The target is a LuxR-family regulatory protein from Lentzea, and the chain used here may be only one domain of it.
Target sequence: MRELASTTTGLLVLVFAAHAEALVRHDPAGLAEVASRFEEAGFLLHAAEAAAESGDRVLFGQLIGACEGARTPALARTSLVPLTQREREVAVLAARGLTNRRIAESLVILVRTVDNHLSHAYAKLGIATRGELVPLFADDLAGRG
Starting binder, a 66-residue minibinder: SSEENLKRFLKIVRDIVDEARENPGGISIDALEKILRIVEFFAHNNPEFKPLYDEMKELIEKLRRQ

Computed backbone of the complex, before any changes:
Amino acid sequence: MRELASTTTGLLVLVFAAHAEALVRHDPAGLAEVASRFEEAGFLLHAAEAAAESGDRVLFGQLIGACEGARTPALARTSLVPLTQREREVAVLAARGLTNRRIAESLVILVRTVDNHLSHAYAKLGIATRGELVPLFADDLAGRG
Amino acid sequence: SSEENLKRFLKIVRDIVDEARENPGGISIDALEKILRIVEFFAHNNPEFKPLYDEMKELIEKLRRQ
């Protein structure tokens, strides 16, 4: 469990590193490759952004079409905005598999407050599903830090 | 490991910042701003990225002033 989660997080960091390098080099082929790697990881909003940057209109159209069935506003607002301390606390517990009620009990807050924190966290992280939290917080799941 | 990959990413971003300082026209401001957002994301959970985020933000502001 710990080794698999750590390996997934490590691969995601490398995709972000490749993204940064491709932006610096103005590398359309590299950006398209980054988009494919984000897509394979289930990070469709990040994939669409990299595809747009690559200029590959066909790939971008395919990825946008895949996102429209989920949450269109999330794609339009995709940004790498930092989580607040509360949003992060809630996201880590959600990644552990706790229900919103168990999270609320653990943090001594209302369930509605948990819902709001998760909604904001999803938008800030550019994700649409709870399962996507796991690779993003693998170190927190392993280290309890 | 996760820590080793973060160190590699930190070095990559450091090299990008150093290049942008040495050659102000060599990396577009738009690219630097996108990278700044990526660095900000990692800085939230990884304090070693915070100084680099601050350096990049200052550099971008300086470049826009020119």
């Amino acid at each position: 469990m710990r080794e698999l989660a750590s390996t997934t997080t490590g691969l995601l960091v490398l995709v972000f590193a490749a993204h940064a390098e491709a932006l610096v080099r103005h590398d359309p082929a590299g950006l398209a490759e980054v988009a494919s790697r984000f897509e394979e990881a289930g990070f469709l909003l990040h994939a669409a952004e990299a595809a747009a940057e690559s200029g590959d209109r066909v790939l971008f159209g395919q990825l946008i079409g895949a996102c429209e069935g989920a949450r269109t506003p999330a794609l339009a607002r995709t940004s790498l905005v930092p989580l607040t301390q509360r949003e992060r606390e809630v996201a880590v517990l959600a990644a552990r598999g706790l229900t919103n009620r168990r999270i609320a009990e653990s943090l001594v807050i209302l369930v509605r407050t948990v819902d709001n924190h998760l909604s904001h966290a999803y938008a800030k992280l550019g994700i649409a599903t709870r399962g996507e939290l796991v690779p993003l917080f693998a170190d927190d799941l392993a280290g309890r830090g | 490991s996760s820590e080793e990959n973060l160190k590699r990413f930190l070095k990559i971003v450091r090299d990008i910042v150093d290049e942008a300082r040495e050659n102000p026209g060599g990396i577009s401001i738009d690219a630097l701003e996108k990278i700044l957002r990526i660095v900000e994301f990692f800085a939230h959970n990884n304090p070693e990225f915070k100084p680099l985020y601050d350096e990049m933000k200052e550099l971008i502001e300086k470049l826009r002033r020119q």
Everything below, poses and outcomes alike, was computed by models, and no experiment has yet checked any of it.

Trial 1 changed Phe9→Tyr in the starting design, the first parent. The variant was inferior by the score, so the parent stayed. Residue 9 sits in the binder's first helix, where Phe9 lay against Val13, Phe16 and Ala17 of the target. Tyr9 kept all three contacts, so the contact list doesn't show what was lost. A likely reason is the added hydroxyl, a polar group placed among greasy target side chains with no hydrogen bond to repay it.

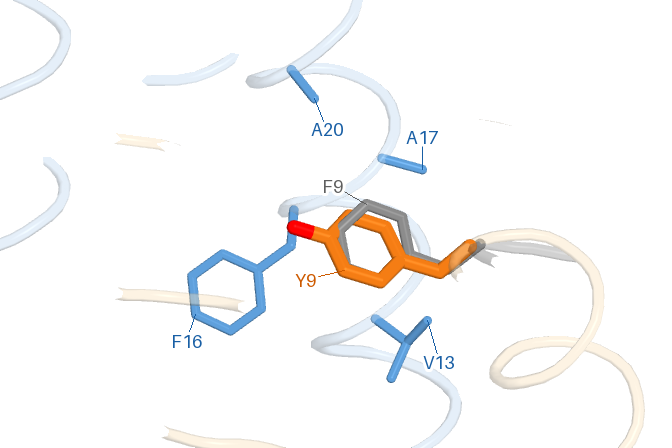
Phe9→Tyr, with the old side chain in gray, the new one in orange and the target's Val13, Phe16, Ala17 and Ala20 in blue. Only one of the repeated predictions is pictured each time, with dashes for its possible hydrogen bonds; some don't hold up in repeat predictions, and the text doesn't count them.

Trial 2 changed His44→Thr/Asn45→Gln, near the end of the binder's second helix. The calculation put it level with the parent, which was kept. Neither original residue had a lasting contact with the target. Thr44 met the target's Pro82 and Leu83, and its backbone hydrogen-bonded to the target's Arg88; Gln45 reached Arg88 and Phe137. These extra contacts brought no predicted gain, perhaps because they were polar and peripheral.

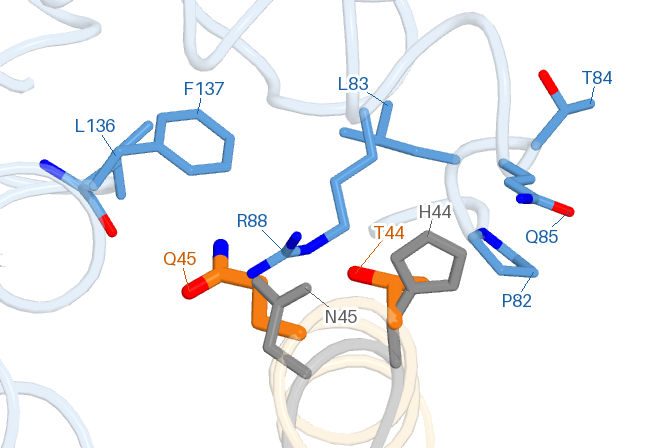
His44→Thr/Asn45→Gln, with the target's Pro82, Leu83, Thr84, Gln85, Arg88, Leu136 and Phe137.

Trial 3 changed Asn5→Phe/Phe41→Met/Phe42→Ile/His44→Leu. It was strongly disfavored by the calculation, and the parent stood. In the parent, Asn5 on helix 1 used its side chain to hydrogen-bond the backbone of the target's Gly10 and also touched Val13 and Leu14, while Phe42 on helix 2 met Val13 and Phe16. Phe41 and His44 had no steady target contact. The model gave no trustworthy placement for the variant, so there are no new contacts to compare. Phe5 cannot make that side-chain hydrogen bond, which may have contributed, but four changes came together and none can be singled out.

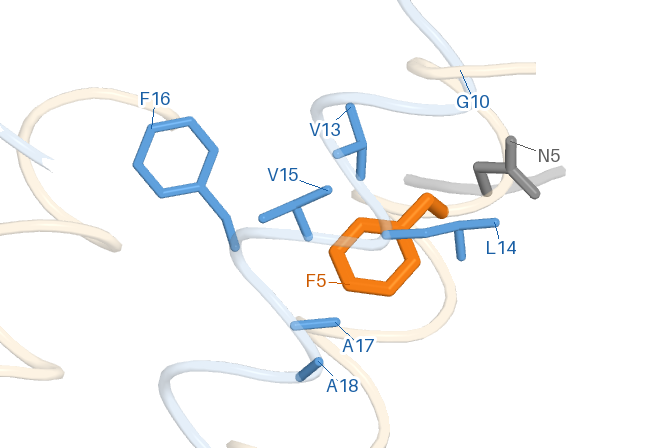
Asn5→Phe laid onto the parent's pose, with the target's Gly10, Val13, Leu14, Val15, Phe16, Ala17 and Ala18.

Trial 4 changed Ile35→Val/Glu40→Pro, both on helix 2. It ranked lower, and the parent was retained. Val35 still touched the target's Ala20, as Ile35 had. Glu40 had been free of the target, whereas the backbone at Pro40 hydrogen-bonded to the target's Arg88. The binder shifted, and Phe9 lost the target's Phe16 while Ile12 lost Glu21. Proline fits poorly inside a helix, so it is a reasonable suspect, though the pair was never separated.

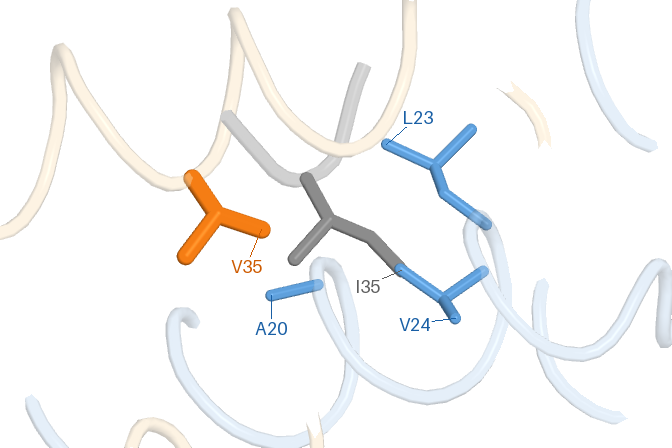
Ile35→Val, with the target's Ala20, Leu23 and Val24.

Trial 5 changed Asn5→Tyr/Ile27→Trp. The variant was far inferior by the score, leaving the parent in place. Asn5 held the Gly10 backbone, as before, and Ile27, in the loop between helices 1 and 2, rested on the target's Val24. With the variant, the model could not settle on a believable pose. Both new side chains are much bulkier than the old ones, so crowding is a plausible cause, but the trial can't say at which position.

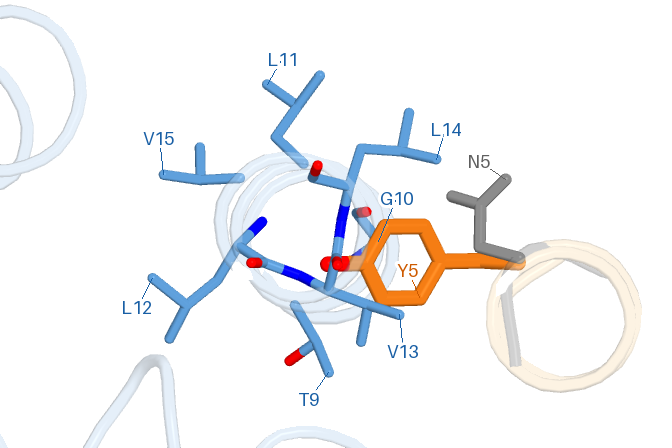
Asn5→Tyr laid onto the parent's pose, with the target's Thr9, Gly10, Leu11, Leu12, Val13, Leu14 and Val15.

Trial 6 changed Phe9→Ile/Lys34→Gln. It ranked far lower, and the parent was unchanged. Phe9 covered the target's Val13, Phe16 and Ala17; Lys34, on helix 2, lay along Leu23 and formed a salt bridge with Glu53. No reliable pose came back. Gln34 has no charge, so it could not have kept the salt bridge, and Ile9 gives up an aromatic ring. Either loss might matter, and the trial doesn't separate them.

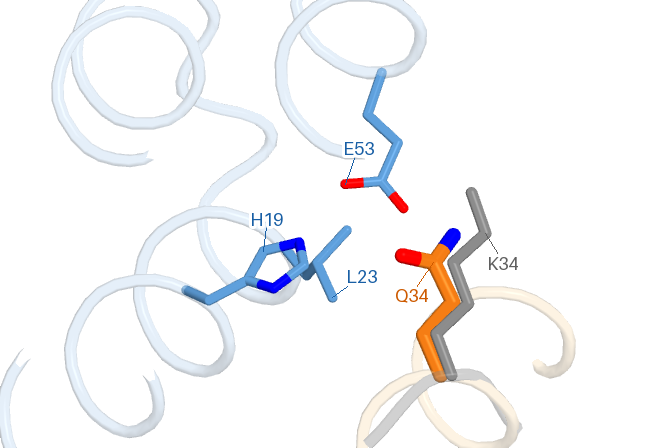
Lys34→Gln laid onto the parent's pose, with the target's His19, Leu23 and Glu53.

Trial 7 changed Ile16→Lys alone. This single change was heavily disfavored by the calculation, so the parent carried on. Ile16, toward the end of helix 1, sat against the target's Val24, one greasy side chain on another. With Lys16 the predicted complex was no longer dependable. The probable reason is simple: a charged side chain is a poor partner for valine.

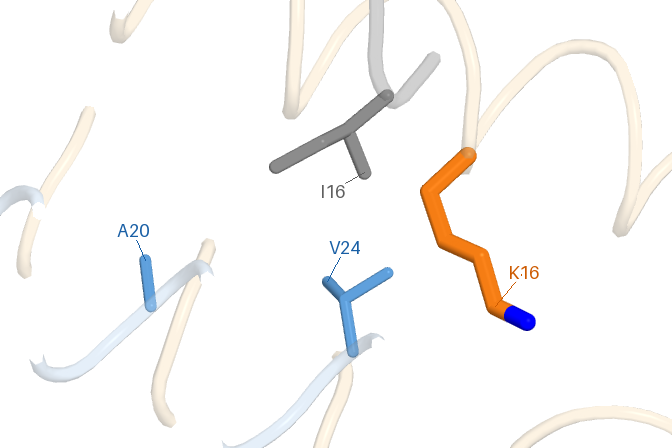
Ile16→Lys, with the target's Ala20 and Val24.

Trial 8 changed Leu6→Gly/Lys34→Tyr. By the score it was much inferior, and the parent held. Leu6, on helix 1, touched the target's Val13, and Lys34 had its salt bridge to Glu53. Again the variant had no pose worth reading. Gly6 has no side chain to offer Val13 and also tends to loosen a helix, while Tyr34 lacks the positive charge. How much each contributed is unknown.

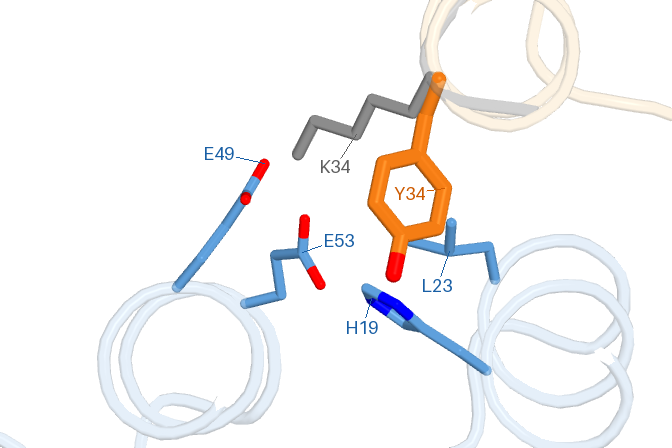
Lys34→Tyr laid onto the parent's pose, with the target's His19, Leu23, Glu49 and Glu53.

Trial 9 changed Ile16→Ser/Ile27→Leu/Arg37→Asp/Phe42→Met. The result ranked far below the parent, which remained. Ile16 and Ile27 both met the target's Val24, Arg37 on helix 2 paired with Glu49, and Phe42 touched Val13 and Phe16. The model lost its grip on the complex. Asp37 would set a negative charge near the target's Glu49, a likely source of repulsion, but it shares the blame with three other changes.

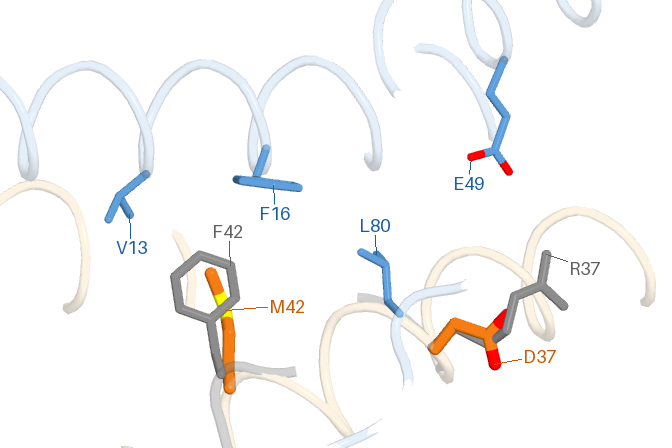
Arg37→Asp and Phe42→Met laid onto the parent's pose, with the target's Val13, Phe16, Glu49 and Leu80.

Trial 10 changed Asp30→Tyr at the start of helix 2. It was superior by the score and became the new parent. Asp30 had made no steady contact, whereas Tyr30 lay against the target's Glu53 and hydrogen-bonded to it. Lys34 now formed a salt bridge with Glu49 as well. Since this was the only change, the predicted gain belongs to it. It probably came from swapping an acid near an acidic patch for a neutral side chain that can hydrogen-bond.

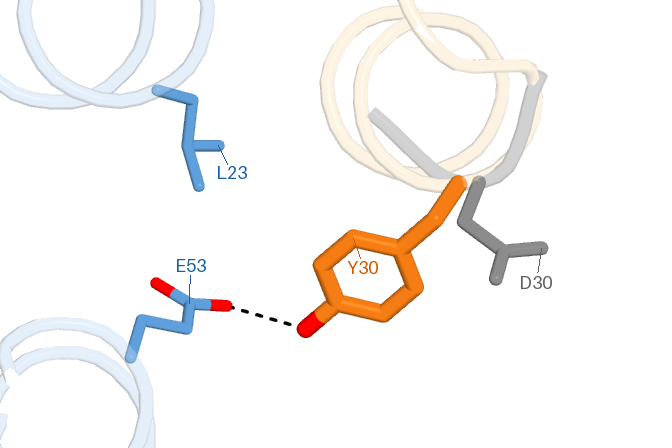
Asp30→Tyr, the old binder laid onto the new pose, with the target's Leu23 and Glu53.

Trial 11 changed Arg37→Tyr. The new version was disfavored by the calculation, and the Tyr30 design stayed the parent. In this parent, Arg37 lay close to the target's Arg77, a like charge, so removing it might have been expected to help. Tyr37 made only a marginal contact with the target's His46. The listed contacts don't explain the drop.

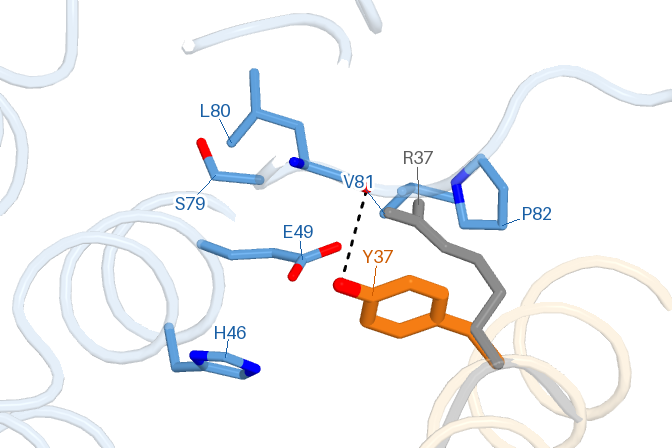
Arg37→Tyr, the old binder laid onto the new pose, with the target's His46, Glu49, Ser79, Leu80, Val81 and Pro82.

Trial 12 changed Ile12→Leu/Ile38→Met. The pair ranked higher and was carried forward as the parent. On helix 1, Ile12 had touched the target's Glu21, while Leu12 turned to Ala17. On helix 2, Ile38 had met only Phe16, and Met38 reached Phe16, His19 and Ala20. Methionine's long, flexible side chain suits such a spread, which may account for part of the gain. The two changes were not tested apart.

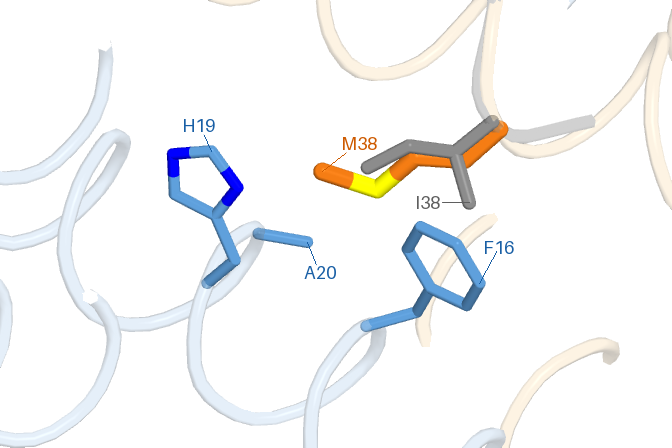
Ile38→Met, the old binder laid onto the new pose, with the target's Phe16, His19 and Ala20.

Trial 13 changed Ile27→Val/Glu40→Trp. The score barely distinguished it from the parent, which was kept. Val27 held the same contact with the target's Val24 that Ile27 had, and residue 40 had no steady contact either as Glu or as Trp. A slightly smaller greasy side chain in the loop seems to do the same job.

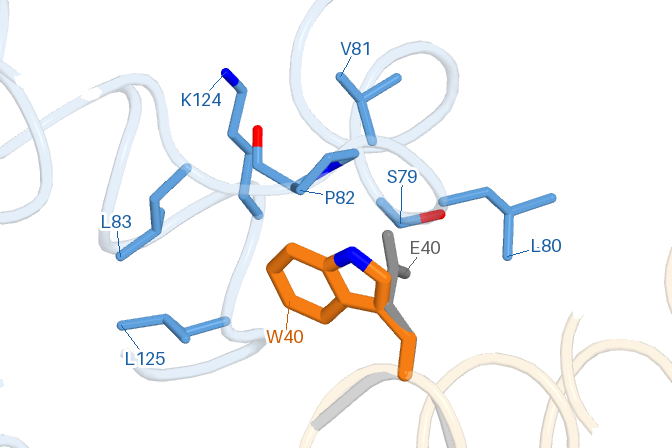
Glu40→Trp, the old binder laid onto the new pose, with the target's Ser79, Leu80, Val81, Pro82, Leu83, Lys124 and Leu125.

Trial 14 changed Ser2→Val/Lys7→Arg/Leu36→Ala/Phe41→Thr. This set was favored by the calculation and became the parent. Ser2, at the start of helix 1, had hydrogen-bonded to the target's Ser6; Val2 instead rested on Thr9 and Gly10. Residues 7 and 36 had no steady target contact before or after, and Thr41 kept Phe41's contact with Phe16. The binder also shifted, and Phe42 gained the target's Leu12. Greasy contact at residue 2 may have outweighed the lost hydrogen bonds, but the credit can't be divided among four changes.

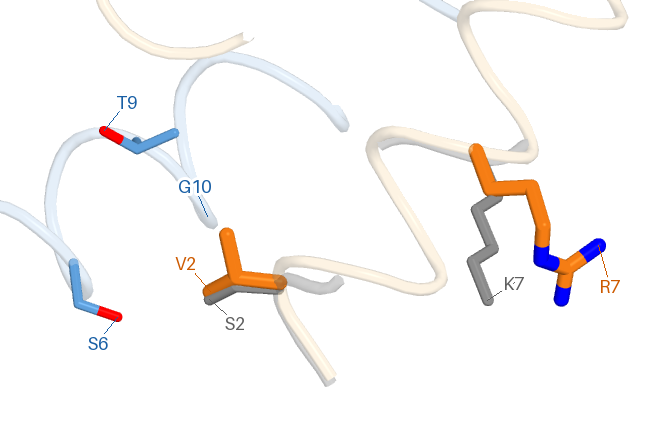
Ser2→Val and Lys7→Arg, the old binder laid onto the new pose, with the target's Ser6, Thr9 and Gly10.

Trial 15 changed Glu22→Arg, near the end of helix 1. It scored about the same, so the parent was not replaced. Neither side chain had a steady contact with the target, which fits the finding that even a reversed charge made little difference here.

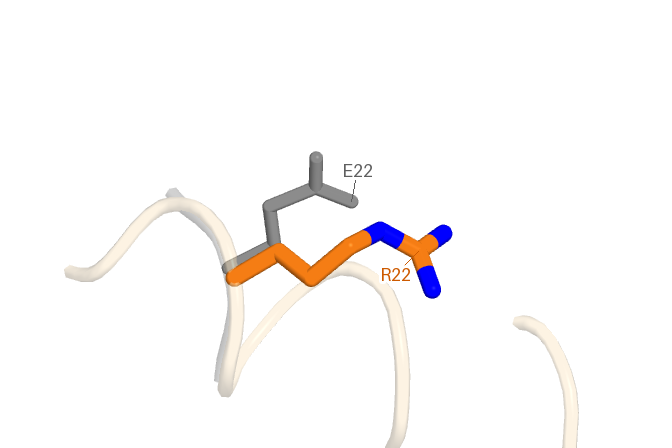
Glu22→Arg, with no target residue close enough to be drawn.

Trial 16 changed Phe49→Tyr in helix 3. The variant ranked lower, and the parent was kept. Residue 49 never touched the target in either form. The pose moved, though: Asn5 regained its hydrogen bond to the Gly10 backbone and met Val13, while Thr41 lost Phe16. That mixed exchange doesn't account for the result.

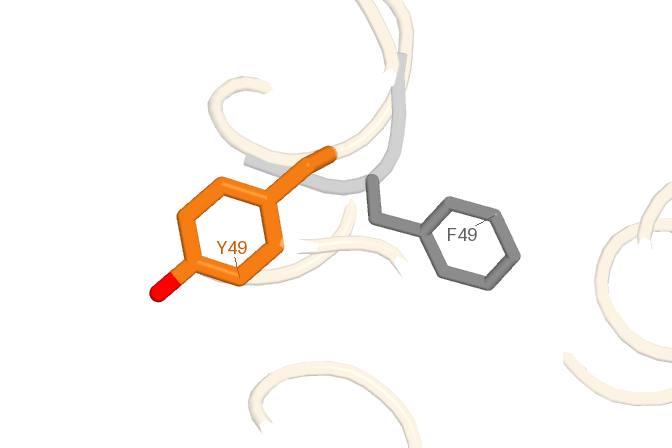
Phe49→Tyr, the old binder laid onto the new pose, with no target residue close enough to be drawn.

Trial 17 changed Leu6→Asn/Ile16→Arg/Tyr30→Trp/Thr41→Ile. It was far inferior by the score, and the parent stood. Leu6 had touched the target's Thr9 and Val13, Ile16 had met Val24, Tyr30 had bonded to Glu53 and Thr41 had met Phe16. None of this could be traced in the variant, whose pose was unreliable. Arg16 brings a charge to Val24, as Lys16 did in trial 7, so it is a fair suspect among the four.

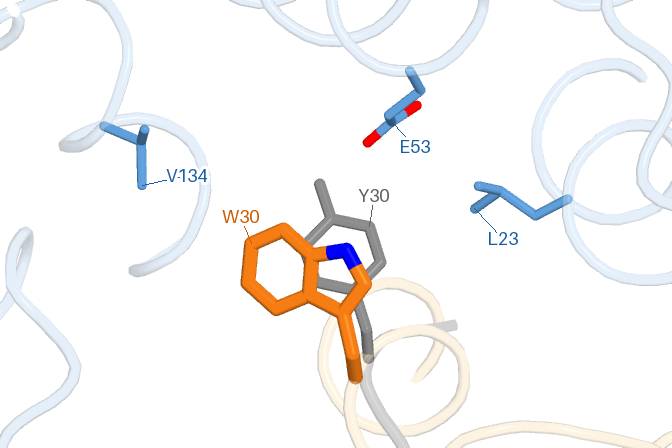
Tyr30→Trp laid onto the parent's pose, with the target's Leu23, Glu53 and Val134.

Trial 18 changed Lys11→Arg/Asp15→Gly on helix 1. The calculation saw no real difference, and the parent remained. Neither position had a steady target contact before or after, which is consistent with the flat result.

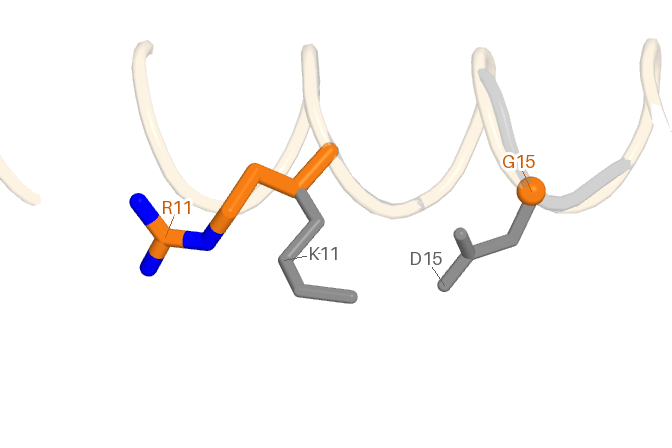
Lys11→Arg/Asp15→Gly, the old binder laid onto the new pose, with no target residue close enough to be drawn.

Trial 19 changed Ile35→Phe/Glu40→Arg on helix 2. It was strongly disfavored by the calculation, and the parent was not replaced. Phe35 touched more of the target than Ile35 had, adding Leu23 and Val24 to Ala20. Elsewhere, Ile27 lost Val24 and Met38 lost Ala20. The larger ring may have pushed its neighbors away, although Arg40, which had no steady contact, changed at the same time.

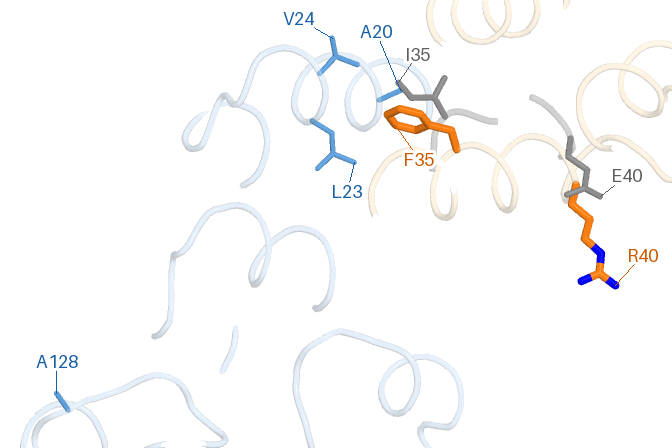
Ile35→Phe/Glu40→Arg, with the target's Ala20, Leu23, Val24 and Ala128.

The best design overall was the parent set in trial 14, which combines the changes of trials 10, 12 and 14 and ranked far higher than the start.
Final binder: SVEENLRRFLKLVRDIVDEARENPGGISIYALEKIARMVETFAHNNPEFKPLYDEMKELIEKLRRQ

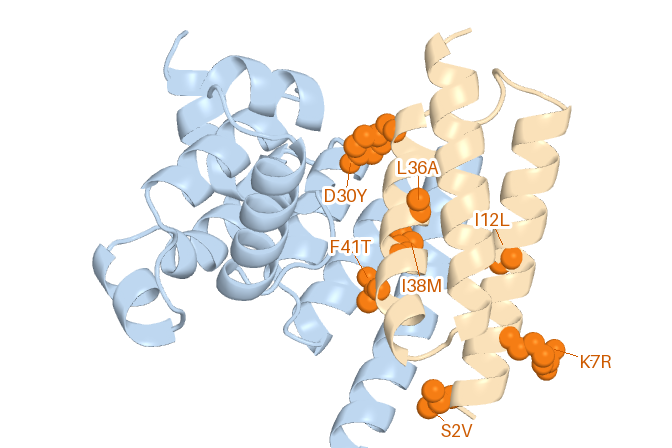
The whole final complex, with the target in pale blue, the binder in pale orange and the side chains that differ from the start as orange spheres.

What this target seems to want is a greasy face with a charged and polar edge. The predictions favor Phe9 and Ile16 on helix 1, set against the target's Val13, Phe16, Ala17 and Val24. Tyr9 cost something on its own, and Lys16 alone cost a great deal. Leu6 and Phe42 belong to the same face, and every set that replaced either one fell far behind, though always with other changes present. Residue 27 should stay greasy and modest in size: Val did as well as Ile, while Trp and Leu appeared only in failed sets. Ile35 is best left alone, since both Val and Phe came with losses, each alongside a change at residue 40.

At the edge, the target's Glu49 and Glu53 call for Lys34 and a hydrogen-bonding Tyr30. Tyr30 is the best-supported gain because it was tested alone. Arg37 is also worth keeping, though its contacts don't say why. Leu12 with Met38, and Val2 with its three companions, are favored as sets rather than individually. Asn5 is safer than a bulky aromatic, with the same caution about mixed sets.

The predictions advise against charge facing Val24, acids near Glu49 and Glu53, and oversized side chains in tight spots. Residues 11, 15, 22, 44 and 45 tolerated the changes tried, but lack of target contact is no guarantee of freedom, as Phe49 showed.